Mutating a minibinder against a HicB-like antitoxin

The starting design was an 85-residue minibinder that laid its strands across the helices and sheet of its target, a HicB-like antitoxin domain-containing protein from the Parcubacteria group. Every structure and binding outcome here was computed, not measured.

Target sequence: MKKTYHIKTKYGTFGVIIWYDRADKAYLVRVPSLDNAATFGSSLADAKRMAADLIELLCVVAFDKGKIVIDDERRVFGRSKFARTTGVAELIA

Starting design: MPSRPRFEIVSYIIDGRLKSALLFADERVAAHLGPPRREGDRLRLRMLVVAPDGRPHRFEASVPASELEPALERLEEIARAILSR

The predicted pose of the binder on its target:
Amino acid sequence: MKKTYHIKTKYGTFGVIIWYDRADKAYLVRVPSLDNAATFGSSLADAKRMAADLIELLCVVAFDKGKIVIDDERRVFGRSKFARTTGVAELIA
Amino acid sequence: MPSRPRFEIVSYIIDGRLKSALLFADERVAAHLGPPRREGDRLRLRMLVVAPDGRPHRFEASVPASELEPALERLEEIARAILSR
């Protein structure tokens, strides 16, 4: 059964659809306001965390392109601290 | 075919955490990589790829931290292969 949850992130609150898929044995996630962007989790709580990660990433992509973000509560977000990287070695080092 | 798959990797460090995805040129998400999770001396990687037909494909791997970059390269190759179908 699909349900809508509201995920609070540092860039606003977004509605997400989460359901357990028996074939995948995973909680699948869709974010309608962000072009139905998809992710998953091993539990409902994990799926919510993965959703927040994806949402924040997409918000930063928008900021990096000079856009603003309007969350699902119609609040406006813009500038954010982030560092673009071309690989994960920089993160580990 | 004259055009290549139109997607790019985006990776950011936000609050000390890696966030990464593969995006189509129109910014739709083709693949989402969850933040690497430390499990002892290893890192757990999780990725979802949405194939062109809309079907999700999940991948999980556990690698030593020293092997993180090669593992991400392998996951990217898998994602690109699925997206080329």
């Amino acid at each position: 059964m699909k349900k809508t949850y509201h995920i609070k992130t540092k860039y606003g609150t977004f509605g997400v659809i989460i359901w357990y898929d028996r074939a995948d044995k995973a909680y699948l996630v869709r974010v309608p306001s962000l072009d139905n962007a998809a992710t998953f989790g091993s539990s409902l709580a994990d799926a919510k965390r993965m959703a927040a990660d994806l949402i924040e990433l997409l918000c930063v992509v928008a900021f990096d392109k000079g856009k603003i973000v309007i969350d699902d509560e119609r609040r406006v977000f813009g500038r954010s601290k982030f560092a673009r990287t071309t690989g994960v070695a920089e993160l580990i080092a | 075919m004259p055009s290549r798959p139109r997607f790019e990797i985006v990776s950011y460090i936000i609050d000390g955490r890696l966030k990464s995805a593969l995006l189509f040129a129109d910014e739709r998400v083709a693949a989402h990589l969850g933040p690497p999770r430390r499990e002892g001396d290893r890192l757990r990687l999780r990725m979802l790829v949405v194939a062109p037909d809309g079907r999700p494909h999940r991948f999980e791997a556990s690698v030593p931290a020293s092997e993180l970059e090669p593992a991400l390269e392998r996951l990217e190759e898998i994602a690109r292969a699925i997206l080329s179908r």

Binder Val10, Tyr12 and Val29 covered a hydrophobic helical face made of target Leu54, Leu57, Leu58, Val60 and Val61. Binder Leu48 rested on target Ala38, Thr39 and Phe40, while binder His32 hydrogen-bonded to target Thr39 and Asp53. Salt bridges joined binder Arg46 to target Asp46, and binder Lys19 to target Asp53 and Glu56.

Round 1 tried V10D and L48W, and the modelled interaction got weaker. Binder Asp10 only grazed target Val61, where valine had sat, and a carboxylate probably suited that greasy spot poorly. The tryptophan kept leucine's contacts and reached target Leu28, but the pose shifted, so either mutation could have been responsible.

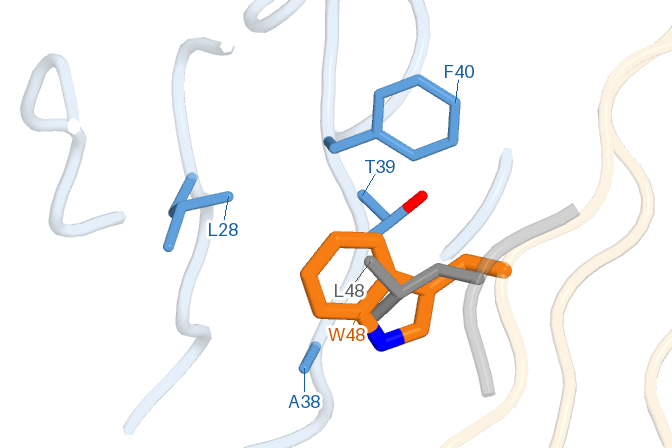
L48W with target Leu28, Ala38, Thr39 and Phe40, showing the old side chain in gray, the new in orange and target residues in blue. Throughout, dashed lines are the polar contacts of just the one model drawn; some don't hold up in repeat predictions, and the text doesn't count them.

Round 2 paired S11E with Y12K and left the modelled interaction about the same. Binder position 11 lost its backbone hydrogen bond to target Thr85. The lysine gave up tyrosine's contacts with target Phe82 and Arg84, but still lay along the helix and formed a salt bridge with target Asp64, perhaps offsetting the losses. Neither mutation was kept.

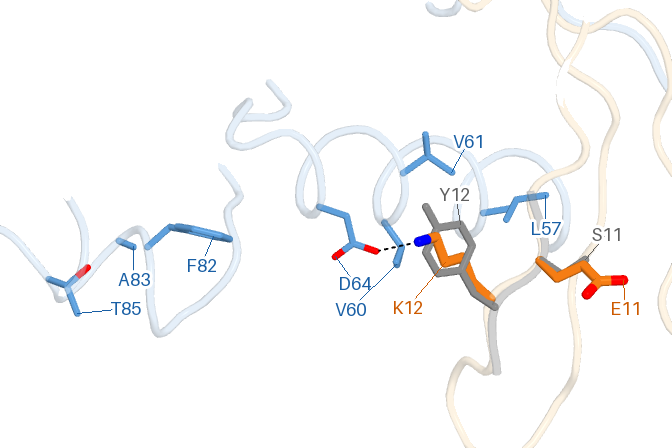
Y12K and S11E with target Leu57, Val61, Asp64, Phe82 and Thr85.

In round 3, V10I and K19I made no appreciable difference to predicted strength. Binder Ile10 reached target Leu57 as well as Val61. Binder Ile19 lost the salt bridges to target Asp53 and Glu56, though binder Arg17 picked up the former, which may have compensated. The starting sequence remained the working design.

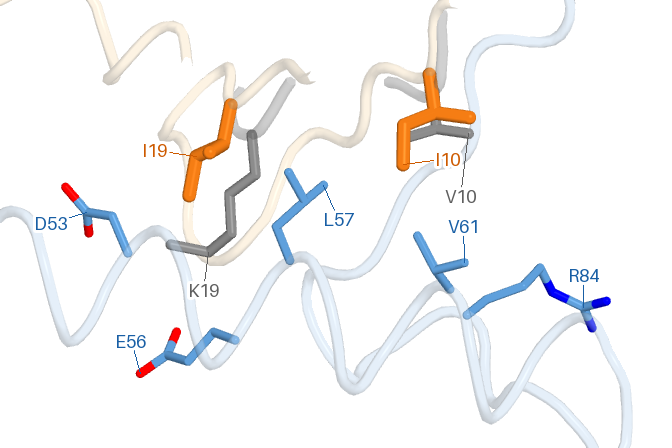
K19I and V10I with target Asp53, Glu56, Leu57 and Val61.

Round 4 combined Y12K with R58P, and the modelled interaction got stronger. Binder Lys12 again paired with target Asp64. The proline lost arginine's hydrogen bond to the backbone of target Asp24, but nestled against that residue and stayed on target Ala26 and Phe40. Comparison with round 2 pointed toward the proline, although S11E could have masked a benefit from the lysine there. Both mutations entered the working design.

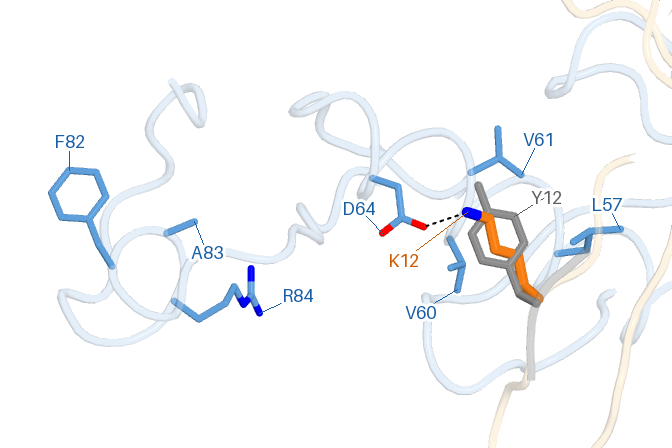
Y12K with target Leu57, Val60, Val61, Asp64, Phe82 and Arg84.

With M47V and L48Y in round 5, the modelled interaction became much weaker. Binder Tyr48 left target Ala38 and Thr39 for Met50 and a hydrogen bond to Asp46, while binder Arg46 lost its hold on target Phe40 and Met50. The larger ring may have crowded the arginine. M47V also removed a faint contact with target Phe40, and the pair was dropped.

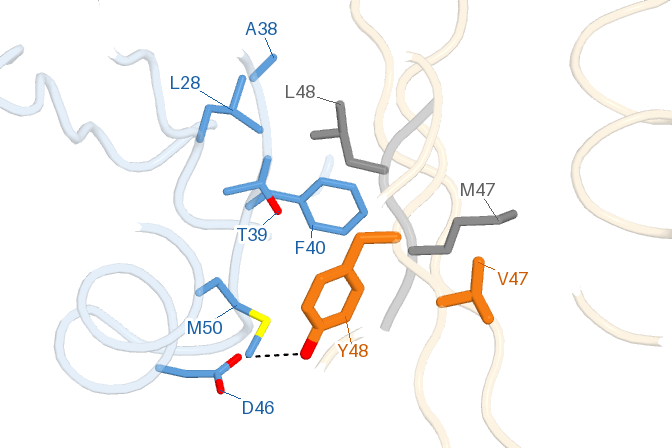
L48Y and M47V with target Ala38, Thr39, Phe40, Asp46 and Met50.

Round 6 introduced K19H and R28P, which sharply weakened the modelled interaction. Histidine offered a hydrogen bond to target Asp53 in place of lysine's salt bridges to Asp53 and Glu56. The proline settled against target Asp35, but neighbouring binder Glu27 lost its salt bridges to target Lys65 and Lys67. Since losing binder Lys19 had been tolerated in round 3, the disturbance beside the proline was a plausible cause.

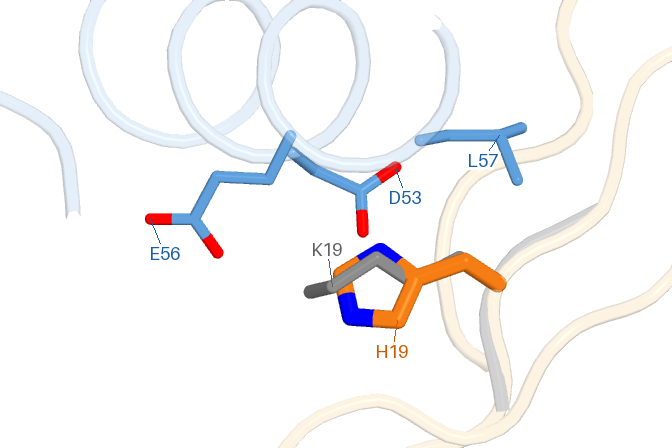
K19H with target Asp53, Glu56 and Leu57.

Round 7 made K12N, D15Q and R46N together, and the modelled interaction was far weaker. The binder could not be placed reliably, so its new contacts were unknown. The old residues had formed salt bridges with target Asp64, Lys10 and Asp46, respectively, which neutral amides could not reproduce.

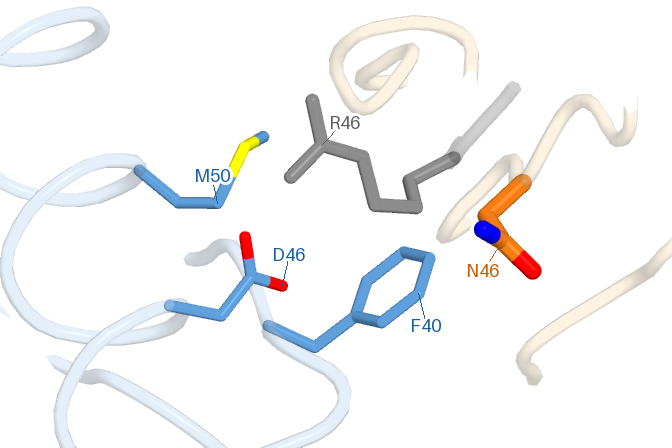
R46N with target Phe40, Asp46 and Met50.

R28D and H32I followed in round 8, giving a much weaker modelled interaction and no dependable pose. Isoleucine could not supply the hydrogen bonds from binder His32 to target Thr39 and Asp53. R28D also put a negative charge where arginine had skimmed target Asp35, so repulsion may have contributed.

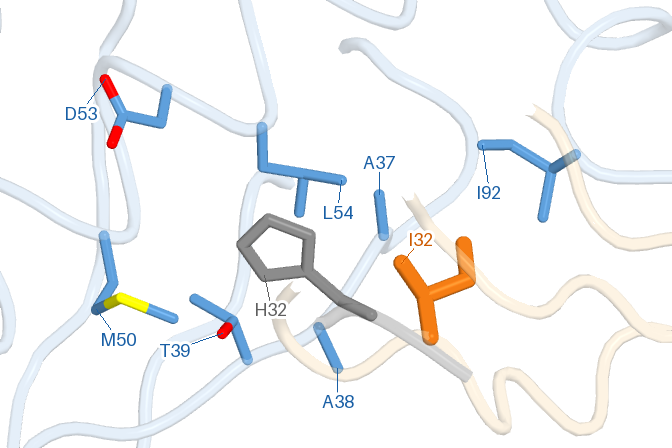
H32I with target Thr39, Met50, Asp53 and Leu54.

In round 9, D15K, L23E and P35V greatly weakened the modelled interaction. The pose was uncertain, leaving only the old contacts as clues. D15K reversed a charge facing target Lys10, L23E brought an acid near hydrophobic target Leu58 and Val61, and P35V replaced a loop proline that had rested on target Asp53. Any of these could have hurt.

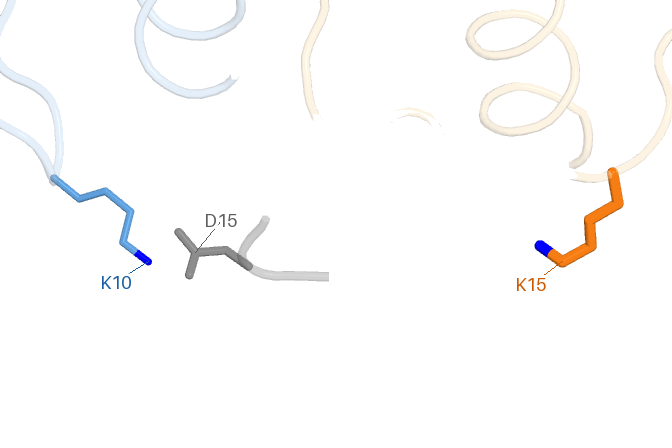
D15K with target Lys10, the variant laid onto the earlier design's pose.

Round 10 tested K12M and M47V, and the modelled interaction came out far weaker. Binder Met12 kept the contacts with target Leu57, Val60 and Val61 but lost the salt bridge to Asp64. Binder Val47 brushed target Phe40 much as methionine had. These contacts hardly explained so large a drop, though M47V had also been present in round 5. The working design was still that of round 4.

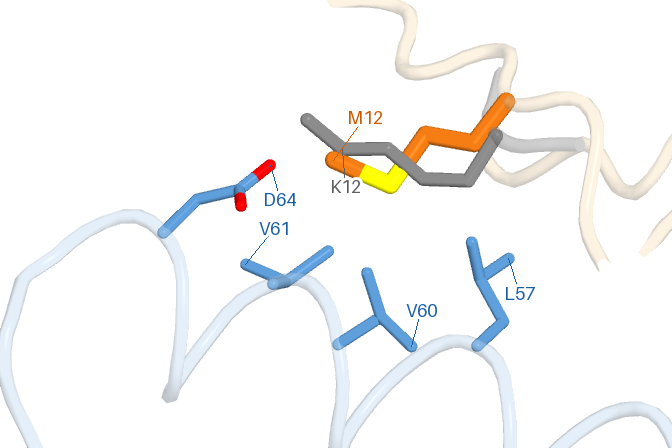
K12M with target Leu57, Val60, Val61 and Asp64.

Round 11 brought S20N and V29P, and the modelled interaction became far stronger. Where serine had only grazed target Leu57, binder Asn20 lay against it and hydrogen-bonded to target Asp53. Binder Pro29 kept target Ala37 and Leu58 while exchanging Leu54 for Asp35. Elsewhere, binder Val10 and Leu22 gained contacts on the helix, and binder Lys12 lost its salt bridge. Asparagine's longer reach or proline's rigidity may have improved the seating, and both were carried forward.

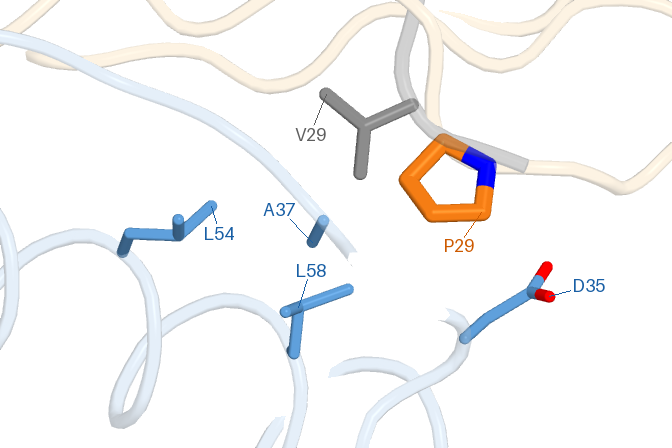
V29P with target Asp35, Ala37, Leu54 and Leu58.

In round 12, L22V, L48I and P56L strengthened the modelled interaction. Binder Val22 and Ile48 retained their predecessors' partners. The clearest change was binder Leu56, which lay against target Trp19, Leu28 and Arg30, in a region the proline had scarcely reached. Burying that surface probably helped, although the pose shifted and no mutation was tested alone. All three joined the working design.

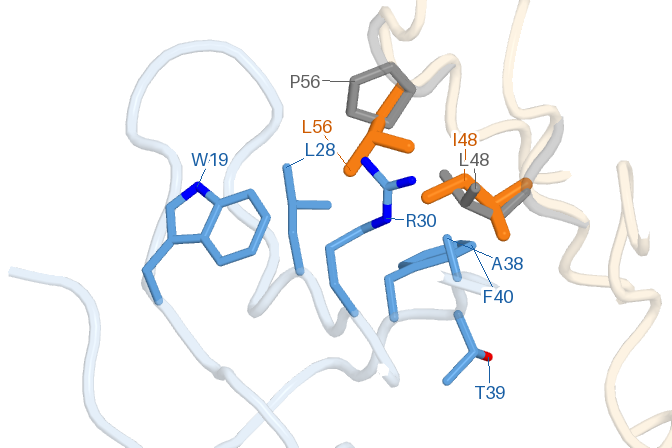
L48I and P56L with target Trp19, Leu28, Arg30 and Phe40, the old binder laid onto the new pose.

Round 13 tried S11F, N20V and I48Y, and the modelled interaction got much weaker, with no trustworthy placement. Valine could not make the hydrogen bond from binder Asn20 to the backbone of target Asp53. Tyrosine again put a large ring at the position facing target Ala38, Thr39 and Phe40, while phenylalanine added bulk where serine had lightly touched target Ile68 and its neighbours.

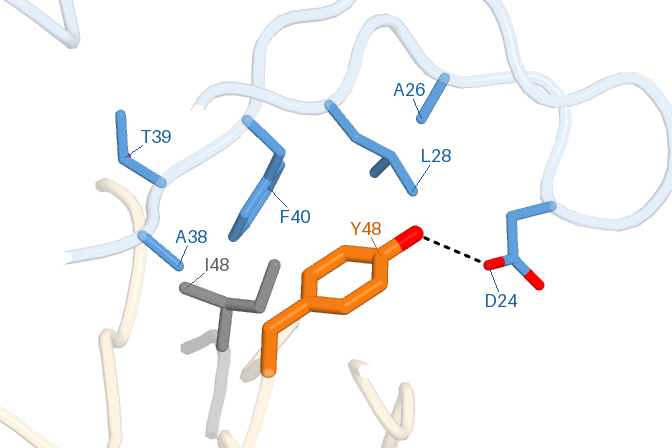
I48Y with target Leu28, Ala38, Thr39 and Phe40.

After I14R and P35M in round 14, the modelled interaction was essentially unchanged. Binder position 14 had no persistent contact before or after, and position 35 lost only a light touch on target Met50 and Asp53. The pose shifted, but both sites seemed peripheral by then. Neither mutation was retained.

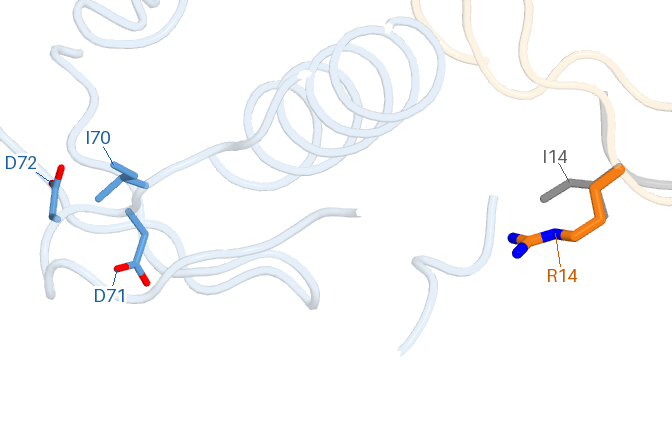
I14R with target Ile70, Asp71 and Asp72.

Round 15 combined V10P and H32I for a weaker modelled interaction. In a shifted pose, binder position 10 moved from target Val61 and Ile68 to Leu57 and Val60. Binder Ile32 still met target Leu54 but lost both the contact and the hydrogen bond with Thr39. Together with round 8, this suggested that histidine's polar ring mattered.

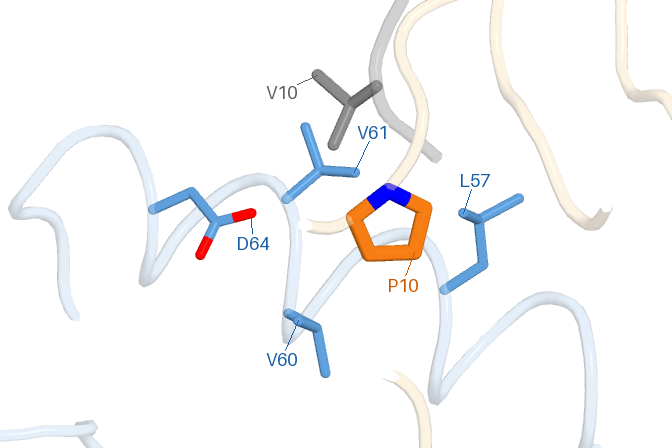
V10P with target Leu57, Val60, Val61 and Asp64, the old binder laid onto the new pose.

D15L, V22A and E69D made the modelled interaction far weaker in round 16, and no reliable pose emerged. Binder Val22 had covered target Leu57 and Leu58, which alanine was probably too small to do. Binder Asp15 had only skimmed target Glu73, and binder Glu69 had no lasting contact, but indirect effects remained possible.

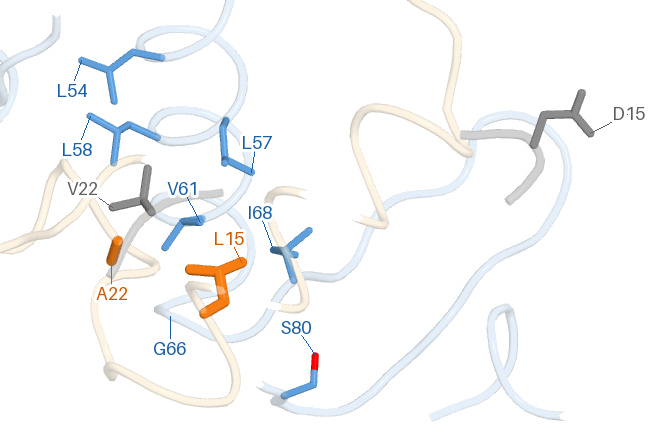
V22A and D15L with target Leu54, Leu57, Leu58 and Val61, the variant laid onto the earlier design's pose.

Round 17 tested L18F with the reversions V22L and P58R, and the modelled interaction got weaker. Binder Phe18 lost a slight contact with target Phe82, while binder Leu22 kept target Leu57 and Leu58. Binder Arg58 regained its hydrogen bond to the backbone of target Asp24, but the pose shifted and binder Leu56 came off target Leu28. As in round 4, the design with proline at binder position 58 fared better, though that mutation was never isolated.

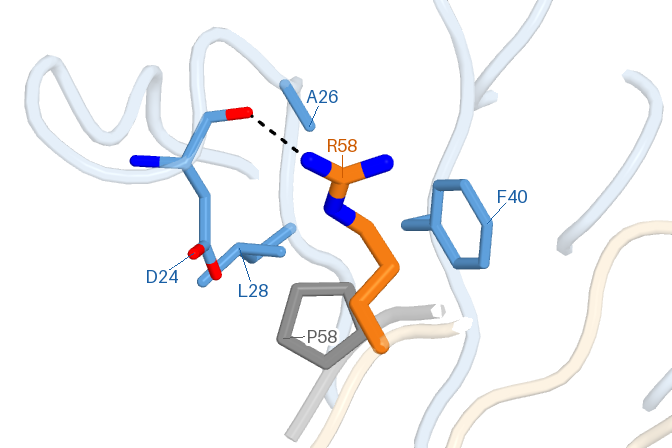
P58R with target Asp24, Ala26, Leu28 and Phe40.

The best design overall was the one from round 12, carrying Y12K, S20N, L22V, V29P, L48I, P56L and R58P. Its modelled interaction was far stronger than the starting design's, and its interface was confidently predicted.

Final design: MPSRPRFEIVSKIIDGRLKNAVLFADERPAAHLGPPRREGDRLRLRMIVVAPDGRLHPFEASVPASELEPALERLEEIARAILSR

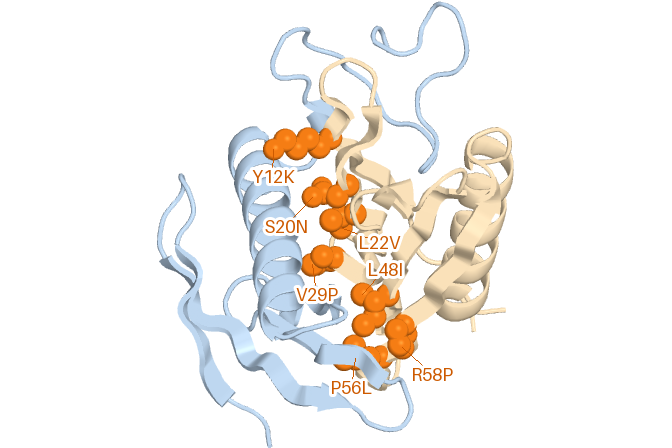
The whole final complex, with the target pale blue, the binder pale orange and side chains that differ from the start as orange spheres.

Against this target, the predictions favored broad hydrophobic coverage. Binder Val10, Val22, Phe24 and Pro29 covered the helical face around target Leu57, Leu58 and Val61. On the target's sheet, the favored combination was leucine or isoleucine at binder position 48, leucine at 56 reaching target Trp19 and Leu28, and proline at 58 beside target Phe40. Target Phe82 ended up surrounded by binder residues including Ile9, Ala21, Leu33, Met47 and Leu72. The favored polar anchors were binder His32 to target Thr39, binder Asn20 to target Asp53, and binder Arg46 to target Asp46.

The predictions disfavored designs with aromatics at binder position 48, acids at 10 or 23, alanine at 22, isoleucine at 32, valine at 47, or a replacement for binder Asp15. Because these mutations always came with others, each is a warning sign rather than an isolated cause.